The starting design is a 120-residue nanobody with no settled way of sitting on its target, a bacterial PTS system IIA component of the Fru family. All structures here are computed, as is every verdict on whether an edit helps or harms binding.

Target: MKISEILTEDFVVVGLDVSTKEDAINALVDIIAKSDKVKNANKVREAVFEREKIMTTGVGKGFAVPHGKTDAVTDIVAAFAVTKKPIDYESLDGEPVRLIFLIVGRDNMVGPHIKLLSRVSKLMNDNDFREKLLNAKTPREVVELFKTEEERYLG

Starting nanobody: EVQLVESGGGLVQPGGSLRLSCAASGFIDGIYSIAWFRQAPGKEREFVAESVLFIITVYGASVVGRFTMSRDDSKNTVYLQMNSLRAEDTAVYYCAAAVGFWTSKIWDYWGQGTLVTVSS

Folding the sequences together gives this model.
Amino acid sequence: MKISEILTEDFVVVGLDVSTKEDAINALVDIIAKSDKVKNANKVREAVFEREKIMTTGVGKGFAVPHGKTDAVTDIVAAFAVTKKPIDYESLDGEPVRLIFLIVGRDNMVGPHIKLLSRVSKLMNDNDFREKLLNAKTPREVVELFKTEEERYLG
Amino acid sequence: EVQLVESGGGLVQPGGSLRLSCAASGFIDGIYSIAWFRQAPGKEREFVAESVLFIITVYGASVVGRFTMSRDDSKNTVYLQMNSLRAEDTAVYYCAAAVGFWTSKIWDYWGQGTLVTVSS
Repeated sequence: MKISEILTEDFVVVGLDVSTKEDAINALVDIIAKSDKVKNANKVREAVFEREKIMTTGVGKGFAVPHGKTDAVTDIVAAFAVTKKPIDYESLDGEPVRLIFLIVGRDNMVGPHIKLLSRVSKLMNDNDFREKLLNAKTPREVVELFKTEEERYLG
Repeated sequence: EVQLVESGGGLVQPGGSLRLSCAASGFIDGIYSIAWFRQAPGKEREFVAESVLFIITVYGASVVGRFTMSRDDSKNTVYLQMNSLRAEDTAVYYCAAAVGFWTSKIWDYWGQGTLVTVSS
């Protein structure tokens, strides 16, 4: 499962204007709620926040990966945002977050979901890639950056 | 299935160093976190260090500043460099891997452990 197969321009926001972790997560849920794969946005929201309570998904280096599982989606859905301002996300390294990748899937999609999370995390470990995302001006640029970098790391 | 094999344990004097290895094989694409735990005789298992999504490393308070995790992606191996070792670091050290980040943090796979003894 590739990032480029799931993340499209419609689910990317450049310059997301939010101030808190809660608002950022809610905004990204609202973005994926536009997908016909999302049958109940409130259940999606609940699943993501319940997962976040267990341990922050602010995993470091300005990146967060909120995620959840629910039968309120029919397939894996994703959204990505570059925030306008750094957000206190309670990240594990204490750094504020500007790069947020939301992933929501069904309970029975464990393998594909794990692979997607692994691919996103590997790309985000690259400082140059994160800087390119922070400097992107449009959702189209973001999608192309993910596509190009993912192809570079394909084995 | 994921298999984890630890190595590098042994006997060392206080103040010495050891490097532990954890080699991963099998379905490793799904691993999002690898951690080290340790268990001294008669004690509960203690968190040592974790590489979260291979983005950051988090250390237990008893080892921060003395232990360092690193990795070699070409060998699917993570390392625990242990410096300034103390008698209380004596334990069996376990490597653990987490998959299925969707649910509560669960360490799905464990190695057999490698013994580290710190003694004069």

Numbering runs sequentially along each chain. Edited positions belong to the binder, and the residues they touch belong to the target.

The first variant changes A to K at position 98, in CDR3, where the alanine has no reliable contacts to describe. The sequence containing this edit is predicted to bind more tightly, and becomes the running best. The nanobody now settles into place, though K98 only grazes the target's M55, too little to explain the gain.

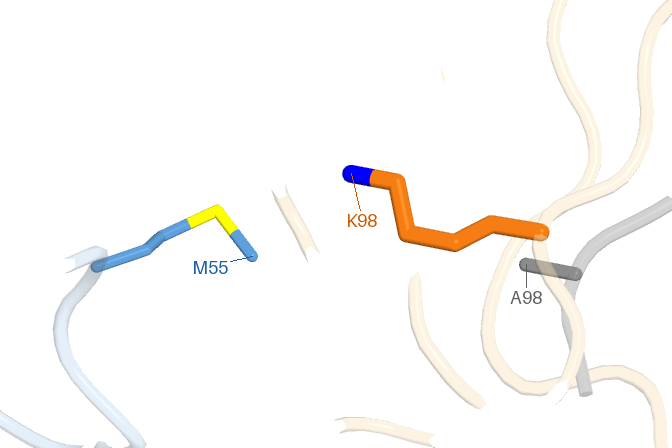
A to K at position 98 near the target's M55, with the old side chain gray, the new one orange and target residues blue. Here and below, any dashes link polar atoms that lie close in one sampled model; the text goes by what most predictions agree on, which may be fewer bonds.

Next come Y to R at position 32 and F to M at 101. In CDR1, Y32 rests on L117; in CDR3, F101 lies against H67, H113, I114 and L117, its backbone hydrogen-bonded to R51. Given these edits, predicted binding drops. The placement becomes uncertain, perhaps because a largely hydrophobic patch loses two aromatic partners.

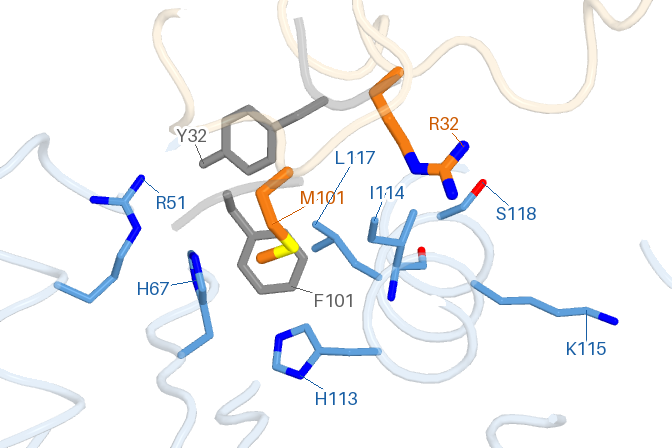
The edits at 32 and 101, with target residues including R51, H67, I114 and L117.

Another variant makes F to L at position 54, F to I at 101 and S to T at 104. F101 covers the patch just described, while F54, in CDR2, brushes N125 and S104 brushes the target's I54. With these edits, the complex is expected to be less stable. No dependable pose emerges; losing the well-packed F101 ring is a plausible cause.

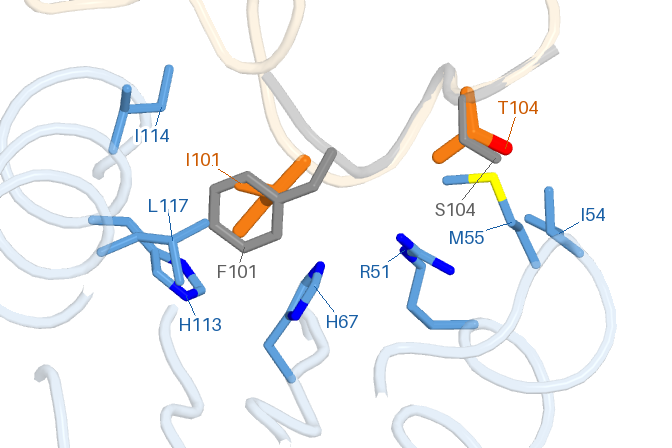
The edits at 101 and 104, with target residues including I54, H67 and L117.

Now take L to A at position 53, I to Y at 55 and F to Q at 101, again on the H67 patch. L53 touches V59, L117 and S121. I55 nestles against V59, G60, K61, F63 and S121, with a backbone hydrogen bond to K61. Modeling suggests that these edits greatly loosen binding. The pose is unresolved, possibly because three hydrophobic contacts are disturbed together.

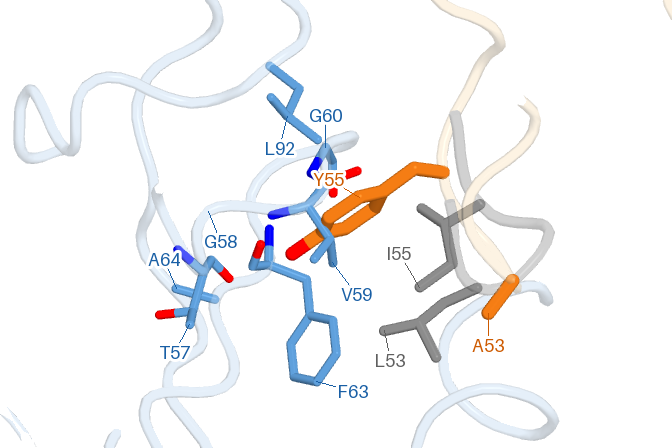
The edits at 53 and 55 laid onto the earlier pose, near target residues including V59, G60 and F63.

A single edit, L to V at position 53, shortens the side chain that meets V59, L117 and S121. This variant's affinity is estimated to be lower than that of the running best. Its placement is unclear too. Valine is still hydrophobic, so leucine's reach probably matters, which also fits the alanine variant.

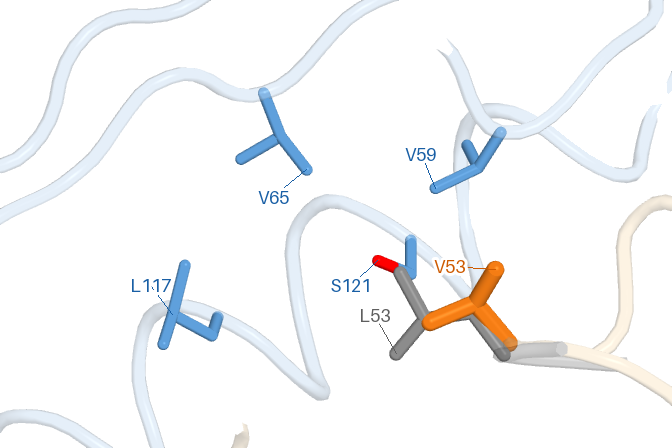
L to V at position 53, with the target's V59, V65, L117 and S121.

F to R at position 101 and S to F at 104 alter the ring on the H67 patch and the serine beside the target's I54. There is reason to expect weaker binding. The nanobody finds no clear seat, and a charged arginine may suit the neighborhood of I114 and L117 poorly.

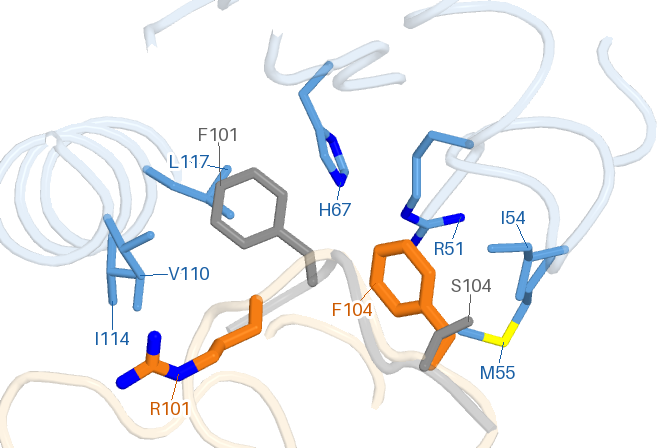
The edits at 101 and 104 laid onto the earlier pose, near target residues including I54, H67 and I114.

In CDR2, F to Y at position 54 is paired with I to T at 56. F54 skims N125, and I56 touches V59, G60, L92 and D93. This sequence is predicted to bind more tightly, and both edits carry forward. Y54 leans on K122 and makes a backbone hydrogen bond to N125, while T56 hydrogen-bonds to the backbone of V59. These polar links may outweigh the packing given up, including the binder's W102 against G68.

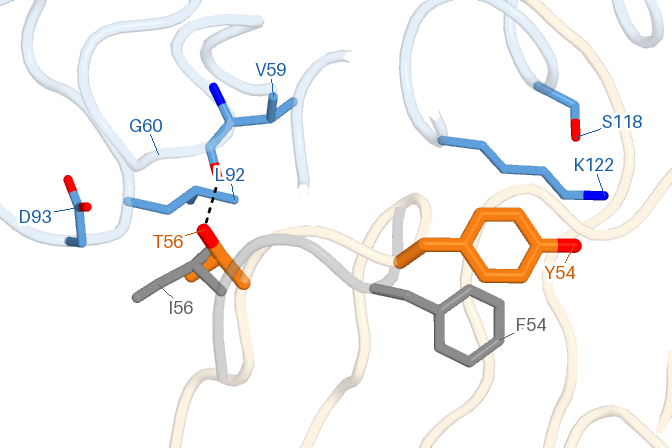
The edits at 54 and 56, with target residues including V59, G60 and K122.

The following variant has V to L at position 58, W to F at 102 and K to R at 105. V58 touches L92, W102 touches K69, and K105 just reaches the target's I54. Computed binding rises sharply, making this the running best. L58 stays on L92, F102 settles against R51, I54 and M55, and R105 lies along I54, hydrogen-bonding to its backbone. In CDR1, F27 gains G111 and I114, and D29 gains K115. A better-seated CDR3 may help the whole face engage, though credit cannot be divided among the edits.

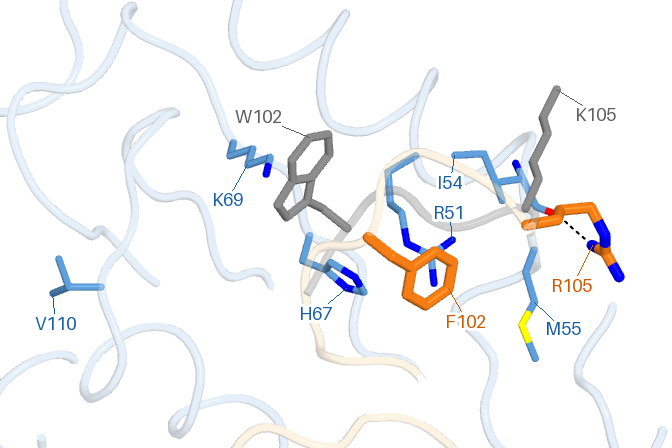
The edits at 102 and 105, with target residues including R51, I54, M55 and K69.

Then come I to T at position 31, E to M at 50 and F to W at 102. I31 and E50 lightly touch S118 and M55 respectively, while F102 sits on R51, I54 and M55. The complex is predicted to be much less stable. T31 grazes I114, M50 finds no lasting partner, and W102 shifts to M55, T57, V59 and H67. The binder's F27 loses its contacts, so the larger ring may be tilting the nanobody.

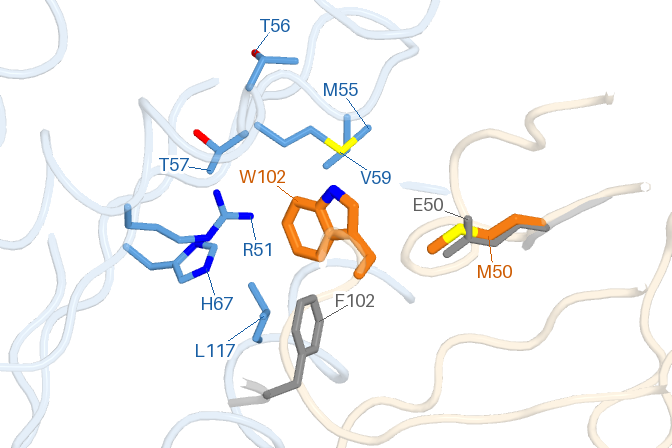
The edits at 50 and 102, with the old binder laid onto the new pose near target residues including M55, V59 and H67.

Consider Y to N at position 54, S to Y at 104 and R to F at 105. Y54 meets S118, K122 and N125; S104 brushes the target's I54, whose backbone R105 holds. The modeled complex suggests far looser binding. Y104 gains a hydrogen bond to R51, but the binder's Y32 loses its own. N54 hardly reaches N125, and F105 touches I54 without bonding to it. The losses apparently outweigh the gain.

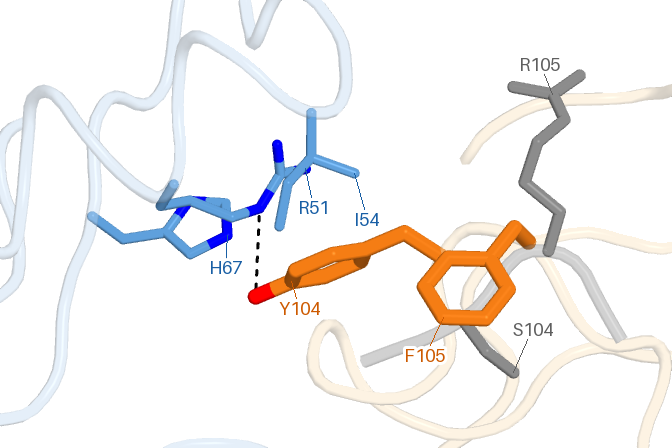
The edits at 104 and 105, with the old binder laid onto the new pose near the target's R51, I54 and H67.

Another set is G to Q at position 30, Y to R at 32 and T to G at 56. G30 skims I114 and K115. Y32 hydrogen-bonds to R51 and rests on H67 and L117, while T56 bonds to the V59 backbone and touches L92. Affinity is estimated to be far below that of the running best, and the pose becomes unreliable. Arginine at 32 might be repelled by the target's R51, and glycine lacks threonine's hydroxyl.

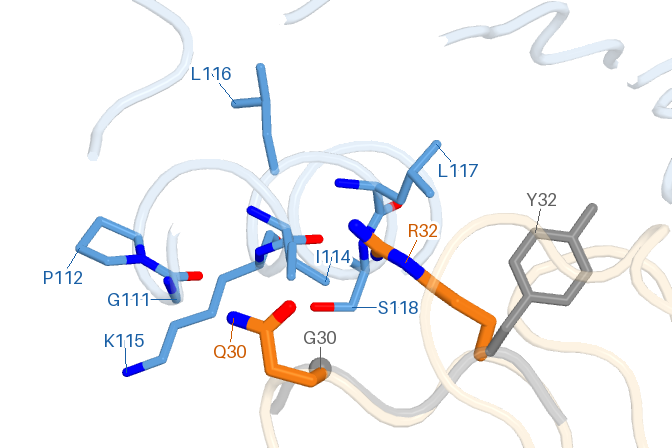
The edits at 30 and 32 laid onto the earlier pose, near target residues including I114, K115 and L117.

F to Q at position 101 returns on its own. The ring now contacts H67, G68, K69, I103, M109, I114 and L117. Binding is expected to be much weaker. Q101 touches H67 and makes a backbone hydrogen bond to R51, while the binder's Y32 slips off H67 and L117. A polar side chain seemingly cannot replace the ring's broad packing.

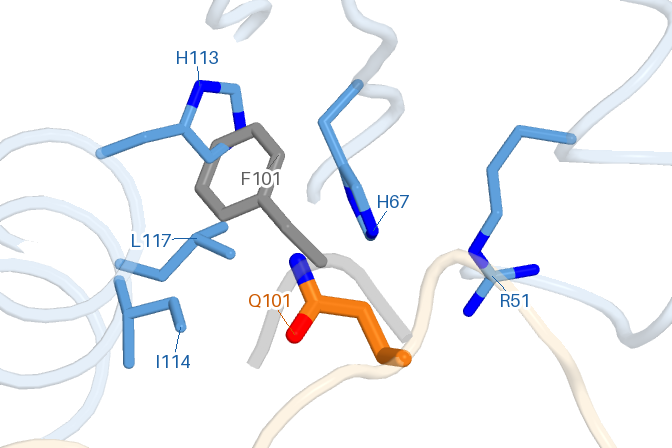
F to Q at position 101, with the old binder laid onto the new pose near target residues including R51, H67 and L117.

R to Y at position 105 replaces the side chain bonded to the backbone of the target's I54. This sequence is predicted to bind far more loosely. Y105 touches I54 and M55 but lacks the hydrogen bond, and the binder's F27 loses G111 and I114. Phenylalanine also missed that bond, suggesting that arginine's long, hydrogen-donating side chain anchors the loop.

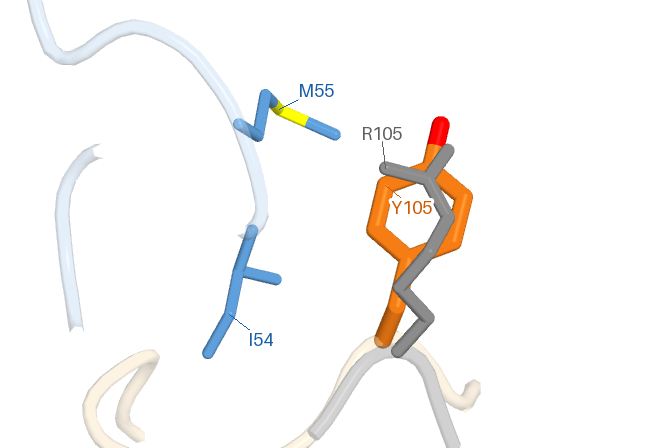
R to Y at position 105, with the target's I54 and M55.

Next are F to I at position 27, L to V at 58 and F to L at 101. F27 covers G111, I114 and K115, L58 meets L92, and F101 fills its site around H67. Predicted binding drops steeply. I27 has no consistent partner and V58 scarcely reaches L92. L101 keeps H67, K69 and I114 and adds contacts and backbone hydrogen bonds, but loses I103, M109 and L117, among others. Smaller side chains probably fill these surfaces less well.

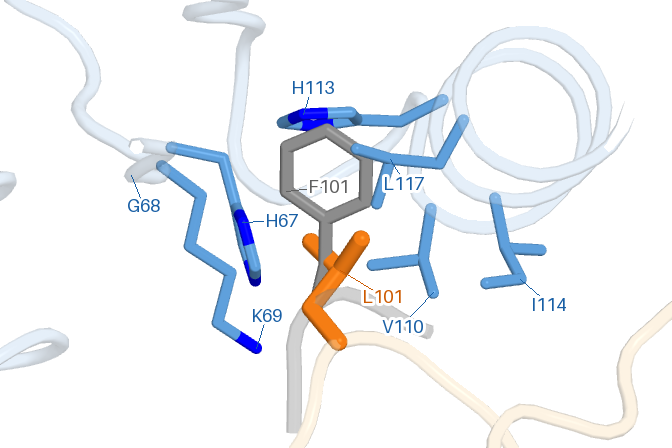
F to L at position 101, with target residues including H67, K69, I114 and L117.

Back in CDR2, the edits are Y to Q at position 54, I to Y at 55 and T to Y at 56. The old residues meet, in order, S118, K122 and N125; V59 through K61, F63 and S121; and the V59 backbone and L92. The complex is expected to be much less stable. Q54 keeps only the N125 bond. Y55 extends to M124 and N125 and bonds to the G60 backbone, while Y56 loses the V59 bond. The binder's F27 and D29 leave K115, hinting that extra bulk here pries CDR1 away.

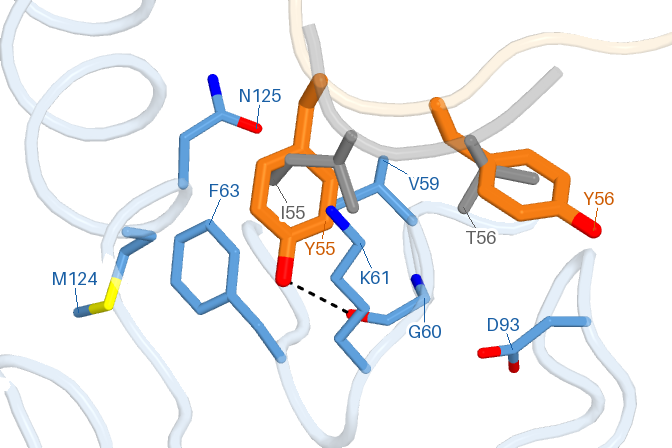
The edits at 55 and 56, with target residues including V59, G60, F63 and N125.

The best design overall carries K98, Y54, T56, L58, F102 and R105. It has a confidently modeled interface and is predicted to bind far better than the start.

Final nanobody: EVQLVESGGGLVQPGGSLRLSCAASGFIDGIYSIAWFRQAPGKEREFVAESVLYITTLYGASVVGRFTMSRDDSKNTVYLQMNSLRAEDTAVYYCAAKVGFFTSRIWDYWGQGTLVTVSS

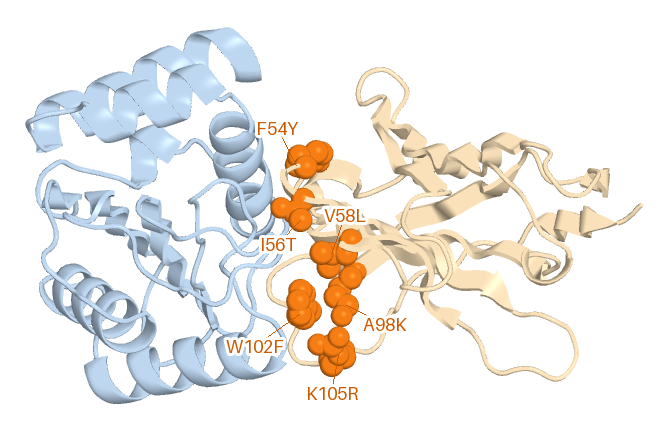
The whole final complex, with the target pale blue, the binder pale orange and changed side chains as orange spheres.

The predictions favor a binder that engages this target with all three loops. CDR3 wants phenylalanine at 101 on the target's H67, I114 and L117, and arginine at 105 reaching the I54 backbone. CDR2 wants leucine's length at 53, against L117 and S121. Lysine at 98 helps too, for reasons the contacts leave open.

Other preferences rest on combined edits and are less certain: aromatic F27 and Y32 in CDR1; Y54 on the target's K122, compact I55 by F63, T56's hydroxyl at the V59 backbone and L58 on L92; and phenylalanine at 102 against I54 and M55. The predictions argue against polar or smaller residues at 101, shortening 53, aromatics at 105 and, more tentatively, arginine at 32 or added bulk at 55, 56 and 102. New local contacts are a poor trade when CDR1 loses its grip.